Side-chain edits in a nanobody against NADPH-flavin oxidoreductase

A tryptophan stood out in the binding site of the target, an NADPH-flavin oxidoreductase from Gammaproteobacteria. It offered a broad aromatic face in a site that also held glycine-rich stretches of backbone and many lysines and arginines. All structures here were modeled rather than measured, so every effect on binding is a prediction.

Target sequence: MNPILEAQSSHRSIRQYTDKPIDESQLHRLIQCAQGAASSSFIQAYSLVQVTNKTNRQTIAALAGGQKWIESAAEFLIICADLSRVEYACIEQGFGALEGNTEHFITSTVDAALFAQNLMLGAESEGLGAVFIGGIRNDTNQIAELLNLPDQVYPVFGLCLGWPDAEPDLKPRLPVNVILHKDRYDNTRCETDVKAYDAQMEDYYQSRSGSQKNSNWSEQTAAAVQTKKREHMLSFLQERGFLKR

Starting nanobody: EVQLLESGGGEVQPGGSLRLSCAASGFTDSQAASSWYRQAPGKQREWVSTIMTDGETYYAESVKGRFTISRDNAKNTLYLQMSSLRAEDTAVYYCAKVPAEDDDDDDMADFFIYWGQGTLVTVKP

Here is the predicted structure of the unmutated complex.
């Protein structure tokens, strides 16, 4: 298996880091390489905010639900979907300001996610560990104010980078035949496939090297979806120029 | 199974004080960050304060110097001491907790947030 496929299949998110810093030149090179990610119509609708201020990291860690690795990571980045440069270009070409089309929410969010995943893979290929931070969406108004984010920009998630000081177990993914459909979506195996994966995950949670528990994928997924609604997000996005039409 | 129960709300004159409590059951409070949020009528729910697992405390700018978050781990209870109350502090106050999860193998740090039912604080005009 080539090094890229090996890295992809062996990924484990890292939340514990040594005190070793990441060289600024290494970070810049990783970002430059990550820009090789595909983007919709080549618009490259993303930006990063590198958070180096310790007080700001502490505030963000608290807002994200007490995620202390935000403070201890060598680098902490806020990954933004960013249409501000796109709006500038539209105005300069005589088309006026953006209208908040849902299509552009989708494309900017996808652009940011593809870039961020490419950045994480590149960082891991150099021996760094990483974890994405969804909890920064607990209070996006405070994040946007703290980081001076303008209209047409919203924070998608954070990214911590550092030199690993832990080796968590590799968590099983759904089998390929569950997620891959030939020619037509086939929902006839859904119950059987989910039950099989739940059994696999029950075994994983019982046998992993960390804390063991009695649970499965269905239980964890249902709980997550029912508790992580973040009902402020629609209003927040609309106020920032997204999801208006 | 997990329950968060706020108490201590009520009516108060401007400049007055109240102490809110949040009793937790169904998990160990000392392993999670604990927060207070509030929601005024017609407004979005906003963060007020957080106490971290190591005891560090953080406050929204609008309440710094007037509100103090604390906890009693033996009683599994979170507190918010509010002083110098103003009309704009009128809101339903919610306790929020993120229990310690043993899922350090998840790919996105996006913890569950449990919410209480809220307790109303009214600062008279």
């Amino acid at each position: 298996m080539n090094p890229i496929l090996e890295a992809q299949s062996s990924h484990r998110s890292i939340r514990q880091y040594t005190d070793k810093p990441i060289d600024e030149s290494q970070l810049h090179r990783l970002i430059q390489c990550a820009q090789g990610a595909a983007s919709s119509s080549f618009i490259q609708a993303y930006s990063l905010v590198q958070v180096t201020n310790k007080t700001n990291r502490q505030t963000i860690a608290a807002l994200a639900g007490g995620q202390k690795w935000i403070e201890s990571a060598a680098e902490f980045l806020i990954i933004c979907a960013d249409l501000s440069r796109v709006e500038y270009a539209c105005i300069e070409q005589g088309f006026g300001a953006l209208e908040g089309n849902t299509e552009h929410f989708i494309t900017s969010t996808v652009d940011a996610a593809l870039f961020a995943q490419n950045l994480m893979l590149g960082a891991e290929s150099e021996g760094l560990g990483a974890v994405f931070i969804g909890g920064i969406r607990n209070d996006t108004n405070q994040i946007a104010e703290l980081l001076n984010l303008p209209d047409q920009v919203y924070p998608v998630f954070g990214l911590c980078l550092g030199w690993p000081d832990a080796e968590p177990d590799l968590k099983p993914r759904l089998p390929v035949n569950v997620i891959l459909h030939k020619d037509r979506y086939d929902n006839t195996r859904c119950e059987t496939d989910v039950k099989a994966y739940d059994a696999q995950m029950e075994d994983y949670y019982q046998s992993r090297s960390g804390s063991q528990k009695n649970s499965n994928w269905s239980e964890q997924t249902a709980a997550a979806v029912q508790t992580k609604k973040r009902e402020h997000m629609l209003s927040f996005l609309q106020e920032r120029g997204f999801l208006k039409r | 199974e997990v329950q968060l129960l706020e108490s201590g709300g009520g009516e108060v004159q401007p400049g007055g004080s109240l102490r809110l409590s949040c009793a937790a059951s169904g998990f160990t409070d000392s392993q999670a960050a604990s927060s207070w949020y509030r929601q005024a009528p017609g407004k979005q729910r906003e963060w007020v304060s957080t106490i971290m697992t190591d005891g560090e405390t953080y406050y929204a700018e609008s309440v710094k110097g007037r509100f103090t978050i604390s906890r009693d781990n033996a009683k599994n209870t979170l507190y918010l001491q509010m002083s110098s109350l103003r009309a704009e502090d009128t809101a339903v106050y919610y306790c929020a907790k993120v229990p310690a999860e043993d899922d350090d193998d998840d790919d996105m740090a996006d913890f569950f947030i449990y919410w209480g039912q809220g307790t109303l604080v009214t600062v008279k005009p």

Residues are numbered sequentially along each chain, not by an antibody scheme. At the start, the binder's CDR3 laid A109 and F111 against that tryptophan, W69, while its acidic run from D103 to D107 reached target K171, R173, R208 and K213. Each design was compared with the parent sequence, meaning the best one up to that point.

1. According to the prediction, A33Q+I113D made the binder worse at holding the target. In the parent sequence, A33 in CDR1 grazed target G65 and G66, and I113 in CDR3 rested against target N138. The edited binder could not be placed reliably, so its contacts offered no explanation and neither edit could be singled out.

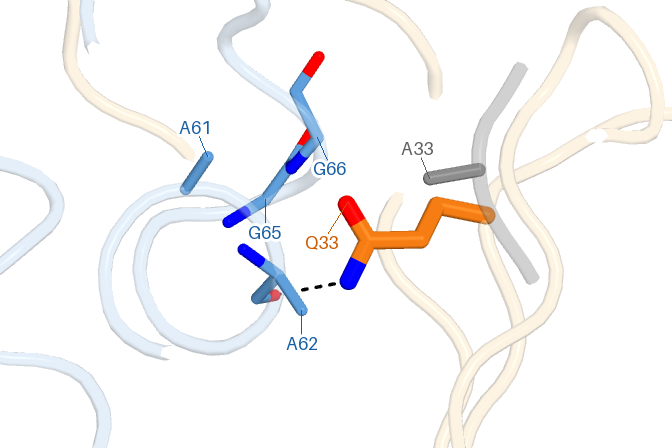
Binder edit A33Q near target A62, G65 and G66, with the old side chain gray, the new one orange and target residues blue. Each close-up shows one of several predicted models, with close polar atoms joined by dashes; the description keeps to bonds found in a majority of the models.

2. When E56D was introduced into CDR2, predicted binding improved greatly. E56 had no stable partner, whereas the shorter aspartate just reached target K68. Binder framework residues also gained contacts, Q44 with target S235 and W47 with target T59 and Q142. So light a touch on the lysine hardly explained the gain, and a shift in the binder's seating may have contributed. This design became the parent sequence.

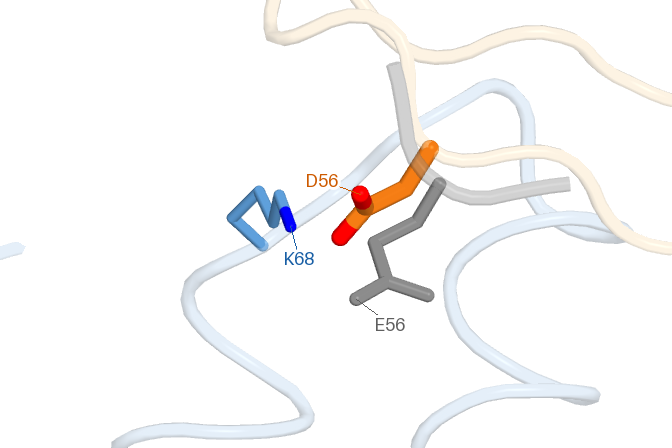
Binder edit E56D beside target K68.

3. The computed effect of Y58F+D106K+I113V on affinity was detrimental. In CDR2, F58 preserved the packing against target Q58 and A62, and in CDR3, position 113 remained peripheral. K106 kept a backbone hydrogen bond to target R15 but lost the aspartate's salt bridge to target K171. Reversing a charge among basic residues was a plausible cause, though it was not tested alone.

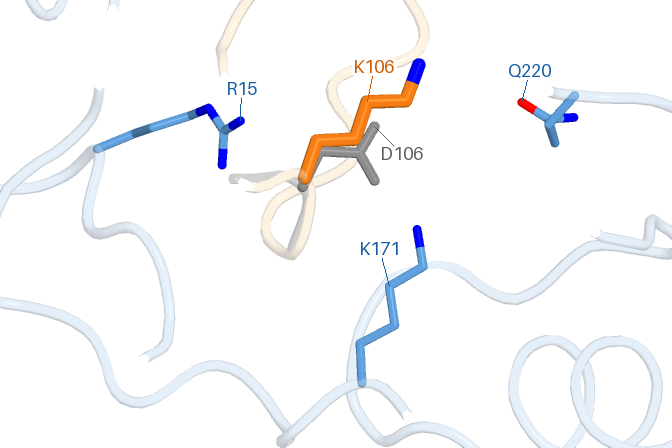
Binder edit D106K with target R15, K171 and Q220.

4. Per the model, A109M probably did not alter affinity for the target. This CDR3 methionine retained alanine's packing against target W69 and its backbone bonds to target Q67, F132 and G134, while also reaching target R15, V131 and I133. There seemed to be room for a longer side chain but no net reward for it, and the parent sequence kept alanine.

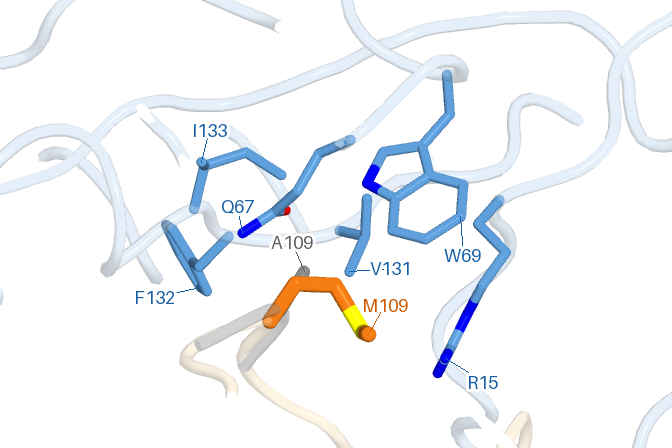
Binder edit A109M among target R15, W69, V131 and I133.

5. With F111H+F112M in place in CDR3, predicted binding rose. Histidine lay against target W69 as phenylalanine had, and methionine took over the contacts with target Q220, A223 and A224. These unchanged partners did not reveal whether the more polar ring or the more flexible chain helped. Both edits entered the parent sequence.

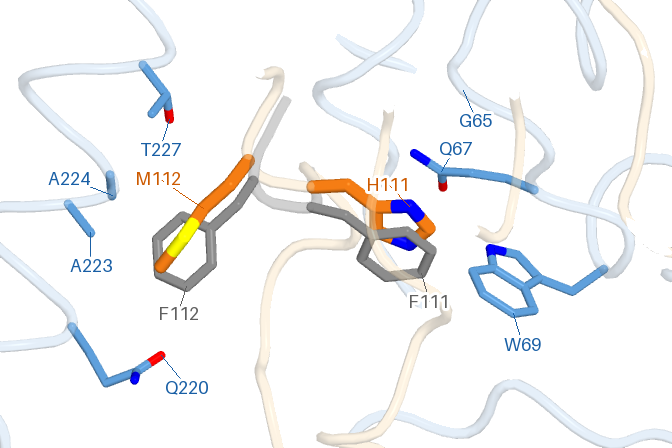
Binder edits F111H and F112M with target W69, Q220, A223 and A224.

6. According to the prediction, D107E made the binder far worse at holding the target. The longer CDR3 acid kept the hydrogen bonds to target H11 and S13 and the salt bridge to target R173, and even added contacts there, so local chemistry did not explain the drop. In the binder's framework, however, Q44 left target H232 and F236, and W47 lost a backbone bond to target D139, which suggested a shifted pose.

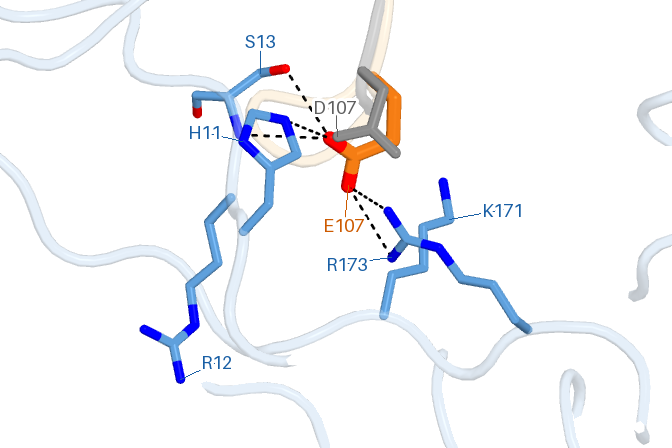
Binder edit D107E with target H11, S13, K171 and R173.

7. When D107E+M112F+I113L was introduced into the parent sequence, modeled binding improved. E107 made the same contacts as in design 6. The restored F112 lay against target K228, K229 and R230, away from methionine's partners, and L113 settled against target N138, which isoleucine had only brushed. Binder D56 also formed a salt bridge with target K68. Since D107E alone had been harmful, its effect apparently depended on, or was outweighed by, the other two edits. All three were carried forward.

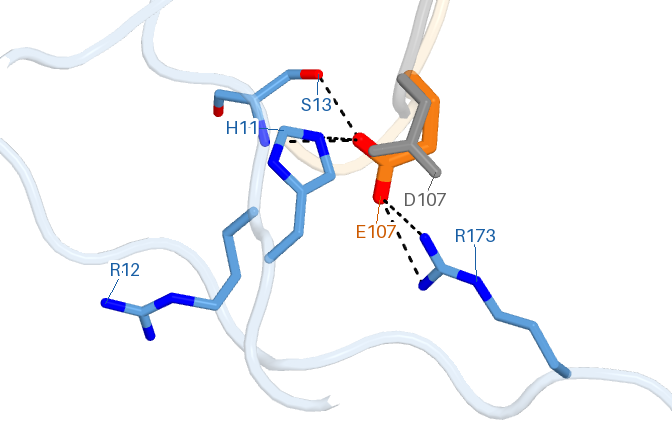
Binder edit D107E with target H11, R12, S13 and R173.

8. The predicted effect of Y58E+D105T on affinity was detrimental. E58 lacked the tyrosine's hydrogen bonds to target K68 and E71. In CDR3, D105 had formed salt bridges with target K171 and R208 and a hydrogen bond with target Y204, whereas neutral threonine only skimmed the two basic residues. Either loss could have accounted for the result.

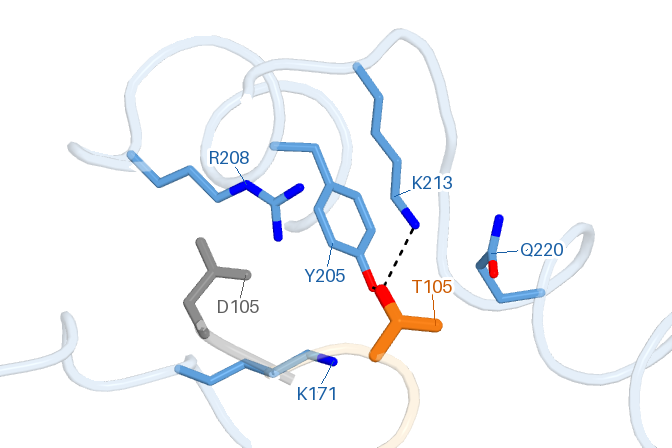
Binder edit D105T near target K171, R208 and K213, with the old binder laid onto the new pose.

9. Per the model, E107A+L113T probably lowered affinity for the target a great deal. Alanine kept only a backbone bond to target S13, giving up the carboxylate's bonds to target H11, S13 and R173. The smaller, polar T113 lost the packing against target N138. Removing the acid seemed costly, but its share could not be separated from that of L113T.

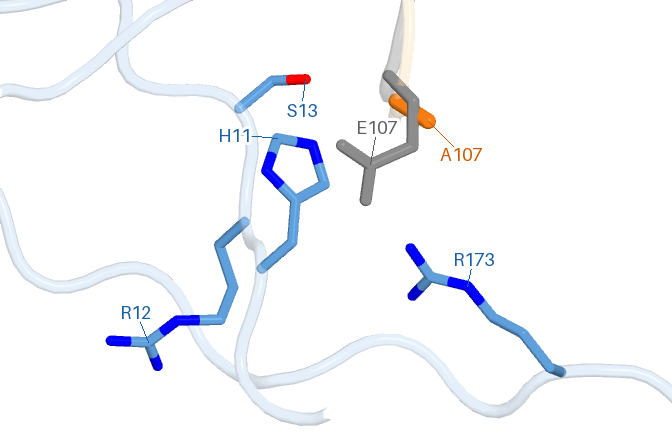
Binder edit E107A with target H11, S13 and R173.

10. With A33Y+D106R in place, predicted binding fell sharply. No dependable pose emerged, so any explanation had to be inferred from the parent sequence. There, the small A33 sat beside target G65 and G66, where a tyrosine might not fit, and D106 paired with target K171, which an arginine would tend to repel.

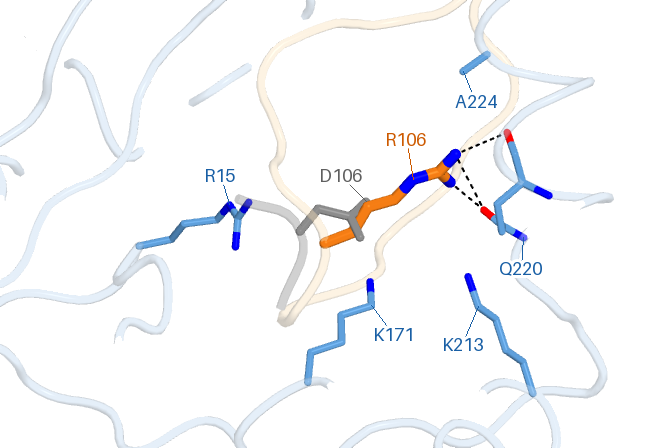
Binder edit D106R with target R15, K171 and K213.

11. According to the prediction, A33N made the binder far worse at holding the target. Where alanine had made only glancing contact, asparagine packed against target G65 and G66 and hydrogen-bonded to the G65 backbone. These added contacts did not explain the loss. Crowding, or the cost of stripping water from an amide, may have outweighed them, which would also fit the designs carrying glutamine or tyrosine here.

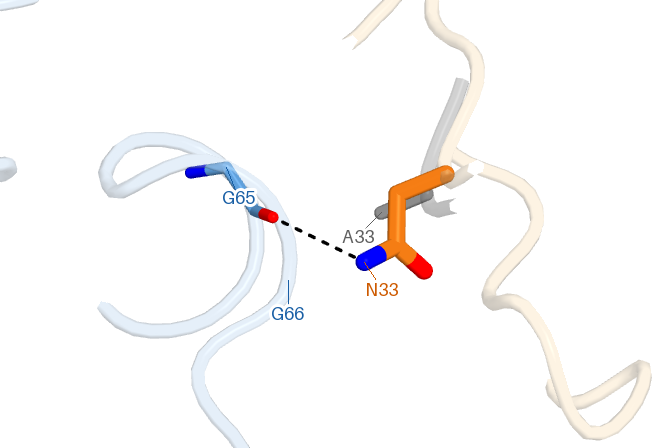
Binder edit A33N beside target G65 and G66.

12. When Y58R+L113Y was introduced into the parent sequence, computed binding weakened. R58 traded the tyrosine's hydrogen bonds for a salt bridge to target E71, but brought its positive charge close to target K68. Y113 kept leucine's contact with target N138 and also reached target G65 and the backbone of A62. Repulsion or added bulk may have canceled these gains.

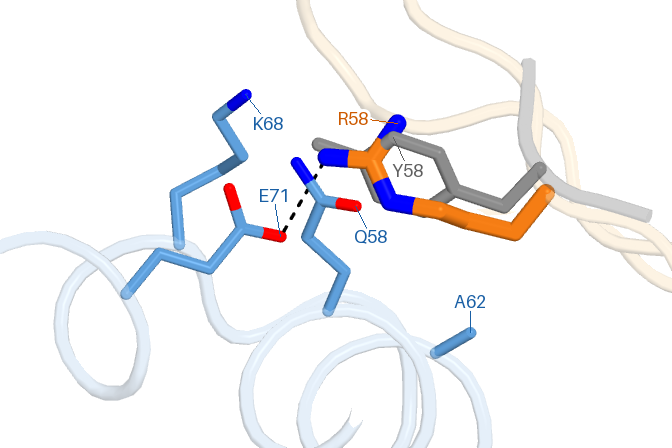
Binder edit Y58R with target Q58, A62, K68 and E71.

13. The modeled effect of Y58W+A100E+D103G on affinity was strongly detrimental. W58 spread across target Q58, A61, K68 and E71 without the tyrosine's hydrogen bonds. In CDR3, position 100 had no lasting contact before or after, while G103 forfeited the salt bridges to target R208 and K213. Lost charge pairing and a looser loop were plausible causes, though no edit was isolated.

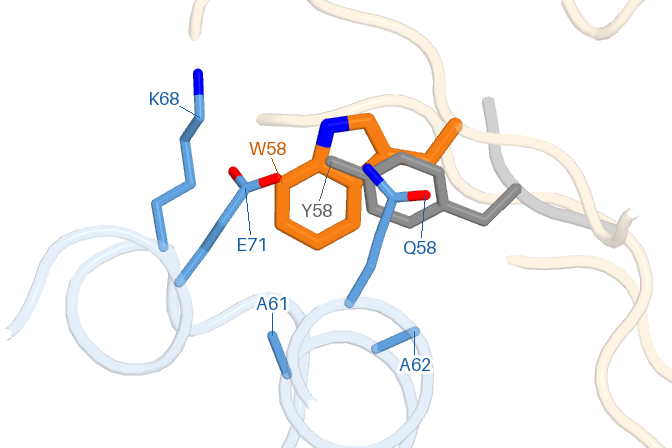
Binder edit Y58W with target Q58, A61, K68 and E71.

14. Per the model, S35Q probably lowered affinity for the target. The CDR1 serine had scarcely reached target A62, whereas glutamine hydrogen-bonded to the backbone of target A62 and L63. Meanwhile binder M52 lost contact with target A61, and binder Y58 lost its bonds to target K68 and E71. The longer side chain may have made its own bonds at the expense of CDR2.

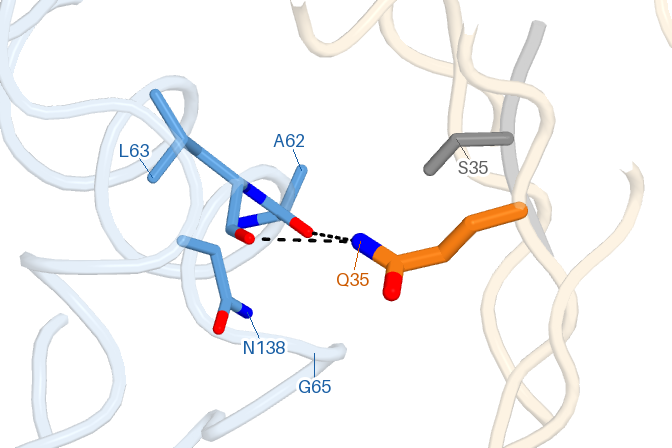
Binder edit S35Q with target A62, L63, G65 and N138.

Design 7 was the best overall, with a confidently modeled interface and far better predicted binding than the start. It carried E56D+D107E+F111H+I113L, position 112 having returned to phenylalanine.

Final sequence: EVQLLESGGGEVQPGGSLRLSCAASGFTDSQAASSWYRQAPGKQREWVSTIMTDGDTYYAESVKGRFTISRDNAKNTLYLQMSSLRAEDTAVYYCAKVPAEDDDDDEMADHFLYWGQGTLVTVKP

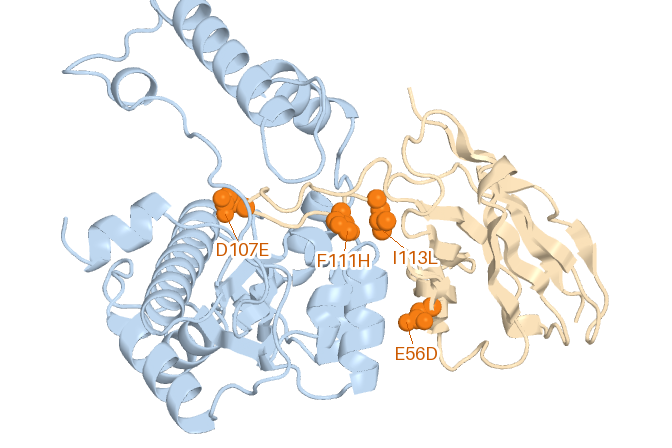
The whole final complex, with the target pale blue, the binder pale orange and side chains that differ from the start as orange spheres.

The predictions favored an acidic CDR3 facing the target's basic residues, with aspartates at binder positions 103, 105 and 106 and an acid at 107, where glutamate was favored only alongside F112 and L113. Further along that loop, M108 supplied hydrophobic packing and A109 supplied backbone bonds, with no need for a larger side chain. The preferred binder also set a histidine ring at 111 against target W69, a phenylalanine at 112 along target K228 to R230, and a leucine at 113 against target N138. In CDR2, it offered D54 and D56 to target K68 and kept a tyrosine at 58 that could hydrogen-bond to both target K68 and E71.

The predictions disfavored enlarging binder A33 or S35, even when that added hydrogen bonds. Designs that removed or reversed the CDR3 charges or replaced Y58 also ranked lower, although those edits always came with others.